Engineer: The target is the protein component of ribonuclease P, the enzyme that trims precursor tRNAs. Our binder is a nanobody.

Target sequence: MVKLAFPRELRLLTPSHFTFVFQQPQRAGTPQITILGRLNELGHPRIGLTVAKKHVKRAHERNRIKRLTRESFRLHQHALPSMDFVVLVKKGVADLDNRALTEALEKLWRRHCRQAPAS

Starting nanobody: QGQLVESGGGLVQPGGSLRLSCADAGDDDDRLSMAWYRQAPGKERELVARIVEDRYIEYADFVKGRFTISRDNAKSTLYLQMNSLKPEDTAMYYCARRRLTGSGEKYWGQGTRVTVSA

A model of the two together, with the target as the first chain:
Amino acid sequence: MVKLAFPRELRLLTPSHFTFVFQQPQRAGTPQITILGRLNELGHPRIGLTVAKKHVKRAHERNRIKRLTRESFRLHQHALPSMDFVVLVKKGVADLDNRALTEALEKLWRRHCRQAPAS
Amino acid sequence: QGQLVESGGGLVQPGGSLRLSCADAGDDDDRLSMAWYRQAPGKERELVARIVEDRYIEYADFVKGRFTISRDNAKSTLYLQMNSLKPEDTAMYYCARRRLTGSGEKYWGQGTRVTVSA
């Protein structure tokens, strides 16, 4: 049985975790969402989210976007390379319904898989 | 729906080698994340090796350079070359395929048994 839990070890928690990704990211994006990624040495991926109030005014919309993004990562975690991912939302992301947001995220996960460094 | 069929298992002495194969008769998913897992009696399945897009490869710590995962796309076949086998490698070995759509479903084969004993 392969677990799909979302424990703390799968999360970027500190400013230094985010800085690590920002220093040398690979990038994939849509007009509404950018995902930055950088290989780690942990044996599993991690995720950090930035949903700025200036891009998403309503708290319940920020929470919806966070929930769906974490859910997408959680469900696909074992298909992803061992990378630290930072999800940056942009103007217009709240206009995406749940299906469109989920499909955008899946597209971006696939693009990161295709960009992953050869080993 | 695609089916995974493992083969190549058997009985081998410690220090021996086996090559496992996984025939993937599945659909035309352009991007595949495939893996080998194993399960010894009374234990949970554990990752042995995985390959993402034929580029990114990751091994479990216990492999320690003894196993090599590879894929022949022309034959739609995933391989696991296992060298320097130990009794603790005795398990059912399963091939798995994962998709990046929907609920993240993965597909399992029936497994192939590897027994390492004198």

Where does it sit?

Analyst: Against the target's helical stretches at H76 to A79 and E106 to R114, plus nearby loops and the C-terminal tail. Numbering is sequential along each chain, with no antibody scheme. Every structure and outcome here is a computed prediction, with no binding measurements behind it.

Engineer: Imagine a variant with R55→E in CDR2, plus L100→S and T101→F in CDR3. How does its affinity compare?

Analyst: R55 hydrogen-bonds to target A116 and S119, L100 rests against target H76, A79, W109 and R110, and T101 grazes the surface. Predicted affinity is far lower, so the starting design stays. No reliable pose emerges, though serine plausibly leaves that patch underfilled.

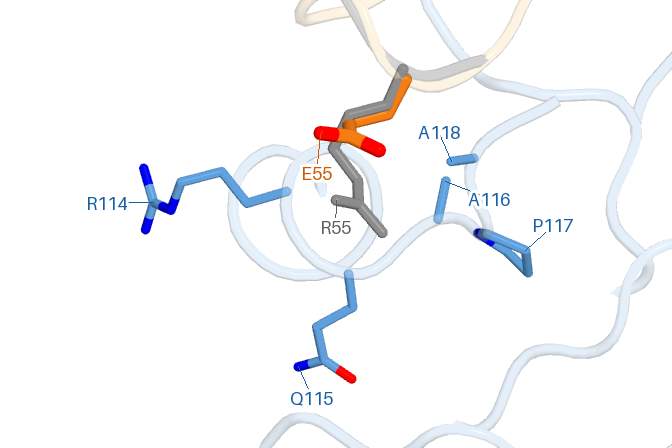
R55→E overlaid on the earlier pose near target R114 and A116, with the old side chain gray, the new orange and target residues blue. These views use one predicted model apiece and draw its polar contacts as dashes; the text follows the consensus of the predictions, so the two can differ.

Engineer: Can I order S33→L, E53→I and R98→Y, one in each CDR, without losing binding?

Analyst: S33 hydrogen-bonds to target A79's backbone, E53 meets target C113 and R114, and R98 lies against target H78 and A79. No, predicted binding drops sharply. Without a dependable pose, no single mutation can be blamed.

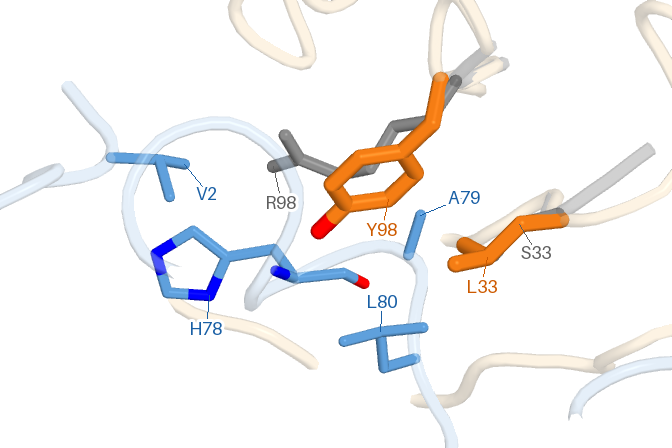
R98→Y and S33→L overlaid on the earlier pose near target H78 and A79.

Engineer: Are V52→I and R55→H in CDR2, with S103→F in CDR3, likely to hurt the interaction?

Analyst: V52 touches only target C113, R55 holds the target's tail, and S103 skims target L75. No, they are predicted to help, and this becomes the best design so far. I52's extra carbon extends its reach to target L80 and P81, while H55 keeps bonds to the tail and adds packing against target R114 and A118. Binder E53 gains a salt bridge to target R110. F103 remains peripheral, so fuller CDR2 packing is the likelier explanation.

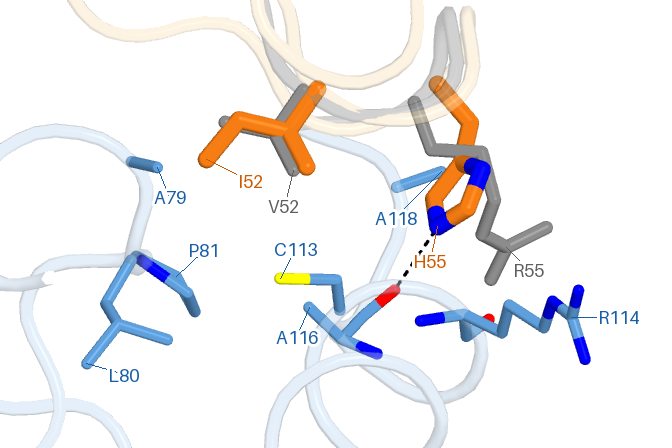
R55→H and V52→I beside target L80, P81, C113, R114 and A118.

Engineer: Report the expected outcome of adding R99→K, G102→L and F103→Y in CDR3.

Analyst: G102's backbone hydrogen-bonds to target E106, while the other two hardly reach the target. Binding is expected to be severely impaired. Leucine might disturb the loop, but the placement is too uncertain to tell.

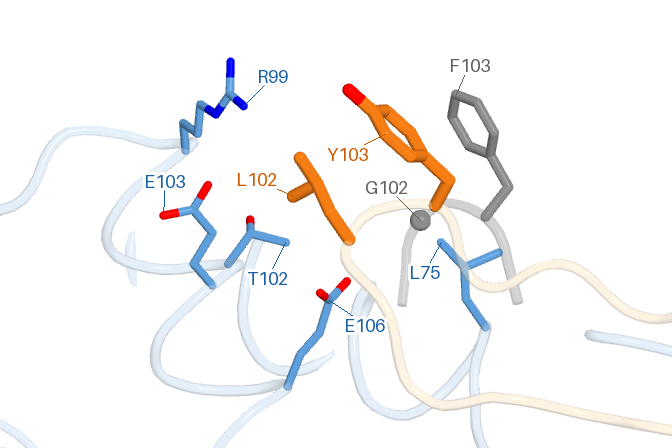
G102→L and F103→Y near target L75 and E106.

Engineer: Suppose the mutations are R98→L, L100→I and K106→R, all in CDR3. How does affinity compare?

Analyst: R98 contacts target H78 and A79, L100 covers the target's H76/W109 patch, and K106 now just brushes target V2. Predicted affinity is much higher, making this the best design so far. L98 rests on target A79, and R106 on target H78. I100 keeps leucine's contacts, adds target E106 and forms a backbone hydrogen bond to target R110. Isoleucine's branching may fit better, and leucine may suit the nonpolar target A79 better than arginine, but their shares cannot be separated.

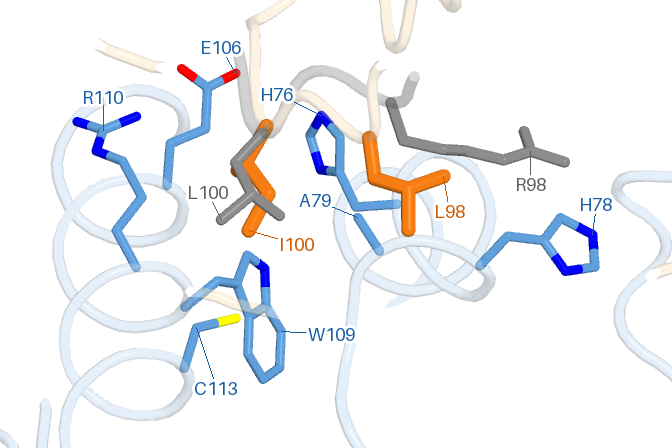
L100→I and R98→L among target H76, A79, E106, W109 and R110.

Engineer: On that design, can I order Y56→D in CDR2, with I100→L and R106→P, and keep binding?

Analyst: Y56 lies against target L39, P81 and A116 and bonds to target S82's backbone. I100 spans both target helices, and R106 touches target H78. No, modelled binding falls steeply, with no settled pose. Leucine at 100 was tolerated earlier, which makes the lost ring or proline's backbone constraint more suspect.

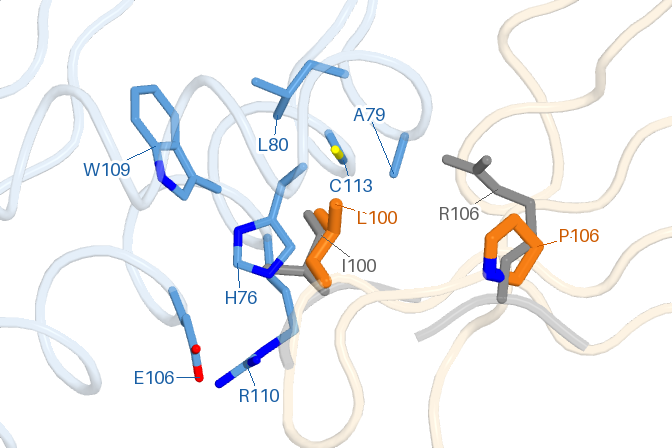
I100→L and R106→P overlaid on the earlier pose near target H76, A79 and W109.

Engineer: Would H55→Y, R99→A and I100→L harm the interaction?

Analyst: H55 bonds to the backbone of target R114 and A116, R99 grazes target H76 and A79, and I100 fills its patch. Yes, the predicted harm is large. There is no trustworthy pose, but tyrosine may be too long to reproduce histidine's bonds.

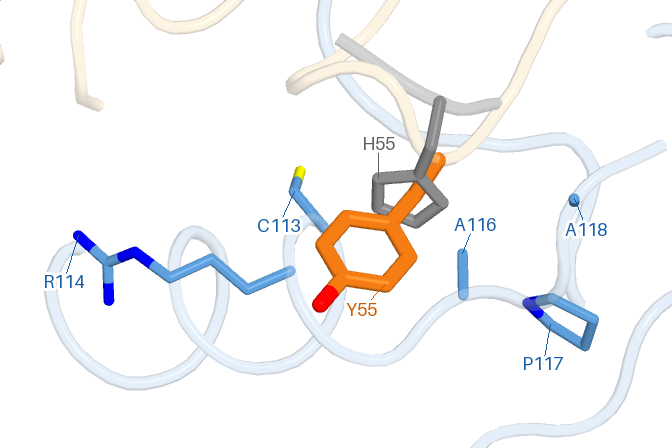
H55→Y overlaid on the earlier pose near target R114, A116 and A118.

Engineer: Give the expected outcome of L98→K, R99→Y and I100→E.

Analyst: All three old residues lie by target A79, with I100 extending to target E106 and W109. Binding is expected to be far weaker, and no clear pose forms. Putting charges where two hydrocarbon side chains packed is probably costly, since charged groups must shed water.

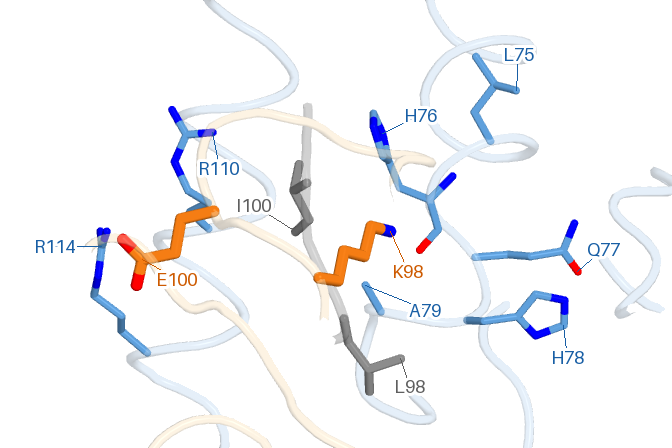
I100→E and L98→K overlaid on the earlier pose near target H76, A79 and R110.

Engineer: Picture I52→F and Y56→E, with G104→P in CDR3. Where does affinity land?

Analyst: I52 and Y56 both contact target P81, while G104 skims target L75 and H76. Predicted affinity lands far below the best design so far. The pose is unresolved, so crowding by phenylalanine, loss of tyrosine's ring and a stiffened loop all remain possible causes.

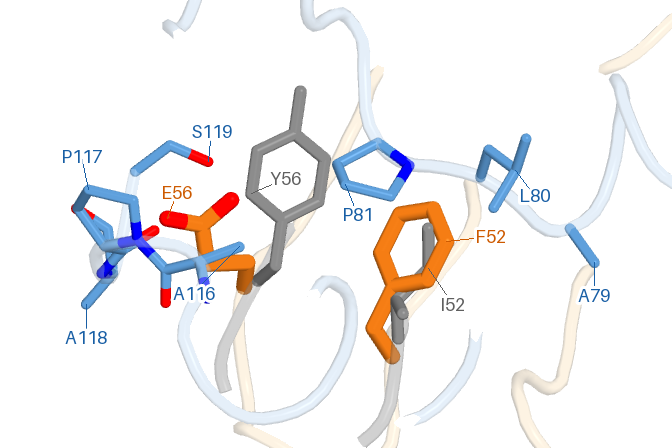
Y56→E and I52→F overlaid on the earlier pose near target L80, P81 and A116.

Engineer: Can I order I52→V, E53→M and I100→S without sacrificing binding?

Analyst: I52 meets target L80, P81 and C113, E53 now forms a salt bridge with target R114, and I100 covers the target's H76/W109 patch. No, expect a large drop, with no credible pose. Two side chains shrink and a charge pair goes, so the losses may add up.

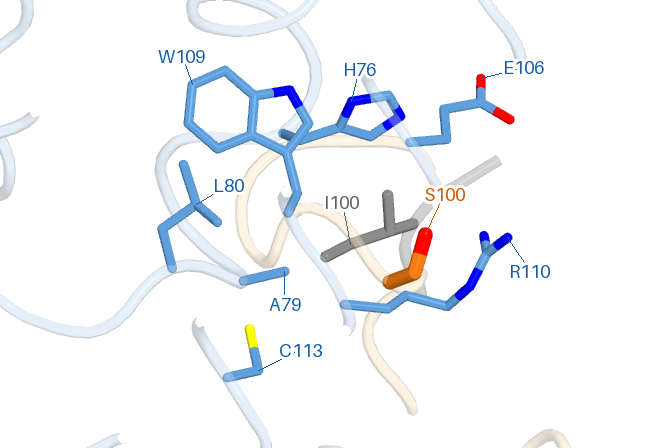
I100→S overlaid on the earlier pose near target H76, W109 and R110.

Engineer: Are I52→V, H55→R and L98→V likely to weaken the interaction?

Analyst: I52 reaches target L80, P81 and C113, H55 leans on target R114 and A118, and L98 touches target A79. Yes, predicted binding is weaker. V98 keeps its contact, but V52 retains only target C113, and R55 bonds to the tail without histidine's packing. Undoing these two earlier mutations supports the idea that CDR2 packing matters, though V98 could contribute.

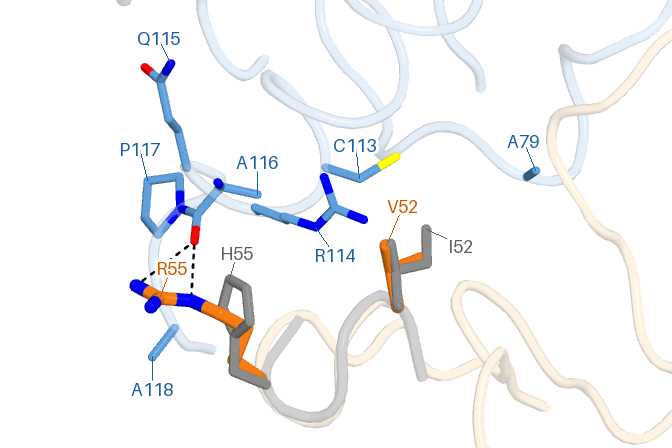
H55→R and I52→V beside target C113, R114 and A116.

Engineer: State the expected result of E53→Y, H55→Y and R99→Y.

Analyst: E53 and H55 both engage target R114, while R99 makes only glancing contact. Modelled binding is greatly impaired, and the nanobody has no reliable placement. Bulky rings may disrupt the salt bridge and hydrogen bonds around that target arginine.

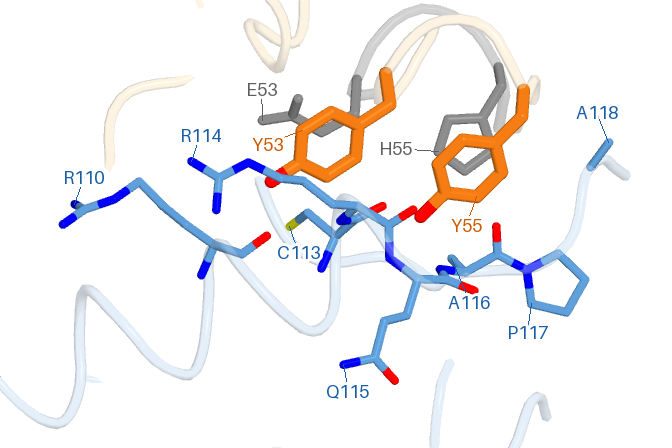
H55→Y and E53→Y overlaid on the earlier pose near target C113, R114 and A116.

Engineer: Imagine H55→M, Y56→R and I100→M. How does affinity compare with the best design so far?

Analyst: H55 bonds to target R114 and A116, Y56 to target S82, and I100's backbone to target R110. Predicted affinity is lower, and all those bonds disappear. M55 keeps only target A118, R56 leaves target P81 for P117 and S119, and M100 trades target E106 and R110 for L80. New contacts from binder framework residues Y37 and L47 to target H78 apparently cannot compensate.

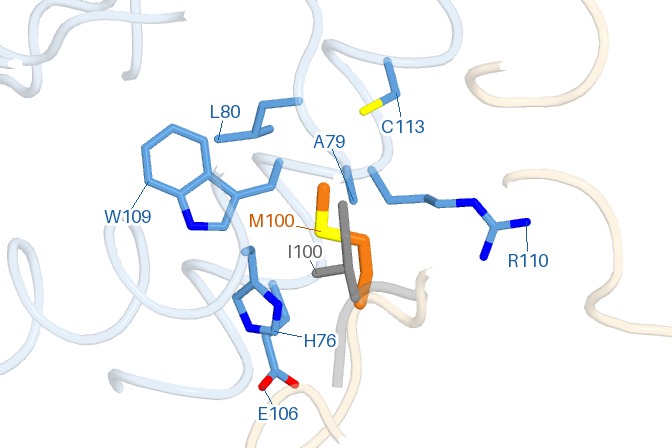
I100→M among target H76, A79, L80 and W109.

Engineer: Can I order H55→Y, I57→T and T101→L and expect binding to hold?

Analyst: H55 bonds to target R114 and A116, while the backbones of I57 and T101 bond to target S119 and H76, respectively. No, predicted binding drops heavily, leaving no dependable pose. Tyrosine at 55 again accompanies a large loss, which is suggestive, although it never appears alone.

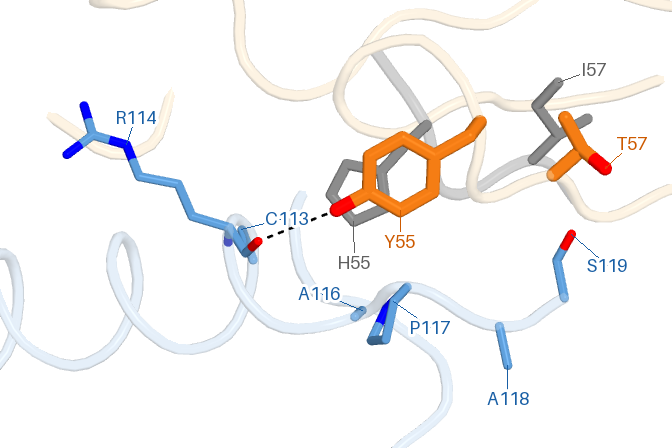
H55→Y and I57→T near target R114, A116 and S119.

Engineer: Would R99→E, T101→L and G102→R hurt the interaction?

Analyst: R99 is marginal, and the backbones of T101 and G102 bond to target H76 and E106, respectively. No, predicted binding stays about the same, and the mutations are not carried forward. R102 forms a salt bridge with target E106, rests against target L75 and bonds to target H76. Binder D30 and E53 pair with target R110. However, L101 loses its bond, and I100 loses target H76, A79 and E106, so gains and losses plausibly cancel.

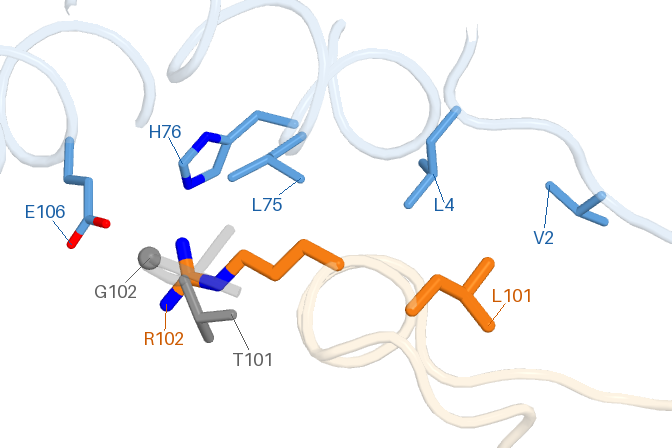
G102→R and T101→L near target V2, H76 and E106, with the old binder overlaid on the new pose.

Engineer: Report the expected outcome of E53→M, I100→S and T101→F.

Analyst: E53 pairs with target R114, I100 spans both target helices, and T101 bonds to target H76. Expected binding is badly impaired, with no convincing pose. Methionine cannot keep the salt bridge and serine offers little packing surface, either of which could matter.

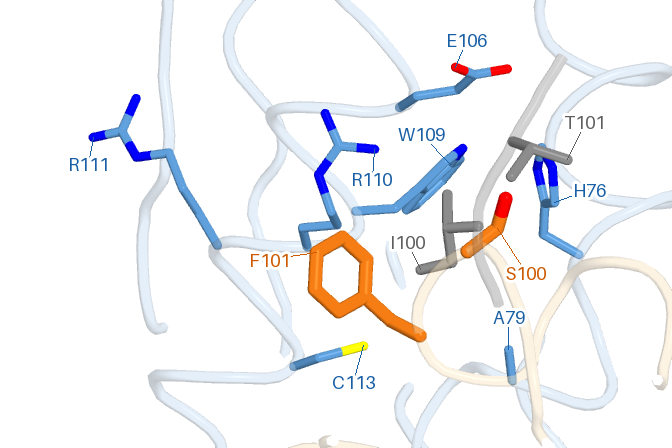
I100→S and T101→F overlaid on the earlier pose near target H76, E106 and W109.

Engineer: Consider a variant with I52→V, H55→R and I100→S. How does its affinity compare?

Analyst: I52 touches target L80, P81 and C113, H55 holds the target's tail, and I100 covers the target's H76/W109 patch. Predicted affinity is far lower, and the pose is uncertain. The same two CDR2 reversions cost less alongside L98→V, which points to serine at 100 as the added burden.

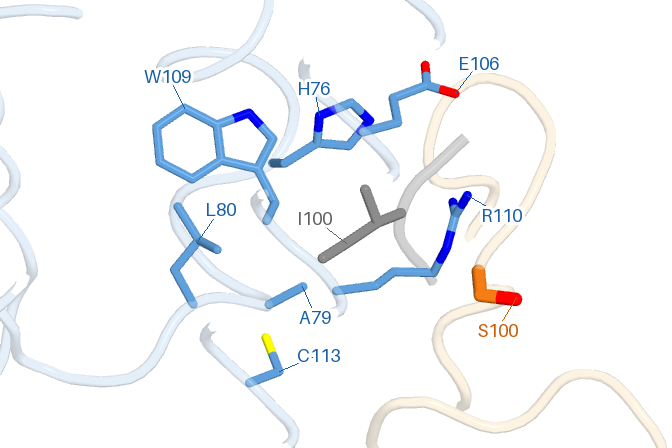
I100→S overlaid on the earlier pose near target A79, E106 and W109.

Engineer: Which design comes out best overall?

Analyst: The one carrying V52→I, R55→H, R98→L, L100→I, S103→F and K106→R. Its predicted binding is far better than the starting design's, with moderate confidence in the interface.

Its sequence: QGQLVESGGGLVQPGGSLRLSCADAGDDDDRLSMAWYRQAPGKERELVARIIEDHYIEYADFVKGRFTISRDNAKSTLYLQMNSLKPEDTAMYYCARLRITGFGERYWGQGTRVTVSA

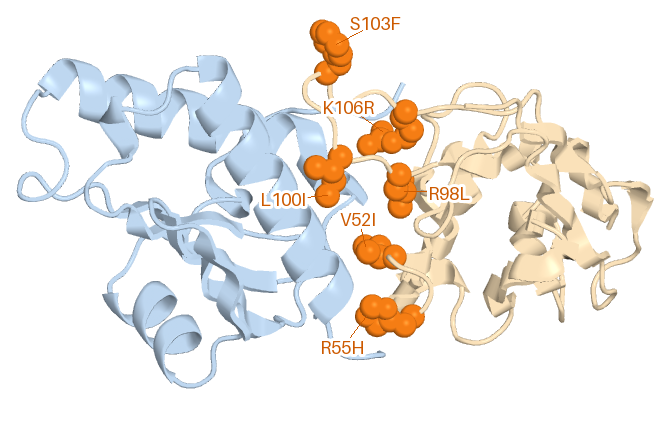
The final complex, with the target pale blue, the binder pale orange and side chains that differ from the start as orange spheres.

Engineer: What does this target want from a binder?

Analyst: The predictions favor branched hydrophobic side chains at the center: I100 against target H76, A79, E106, W109 and R110, I52 against target L80, P81 and C113, and L98 on target A79. Around them, they favor histidine at 55 to pack and hydrogen-bond along the target's tail, tyrosine at 56 over target L39 and P81, and an acidic residue at 53 beside target R114. Binder R50 and E58 supply further hydrogen bonds, and Y37 and W108 cover target V2, though none of these is varied.

Because the mutations come in groups, these preferences are inferences. The predictions argue against serine or glutamate at binder position 100, tyrosine at 55, a charge in place of the ring at 56, and giving up the acid at 53.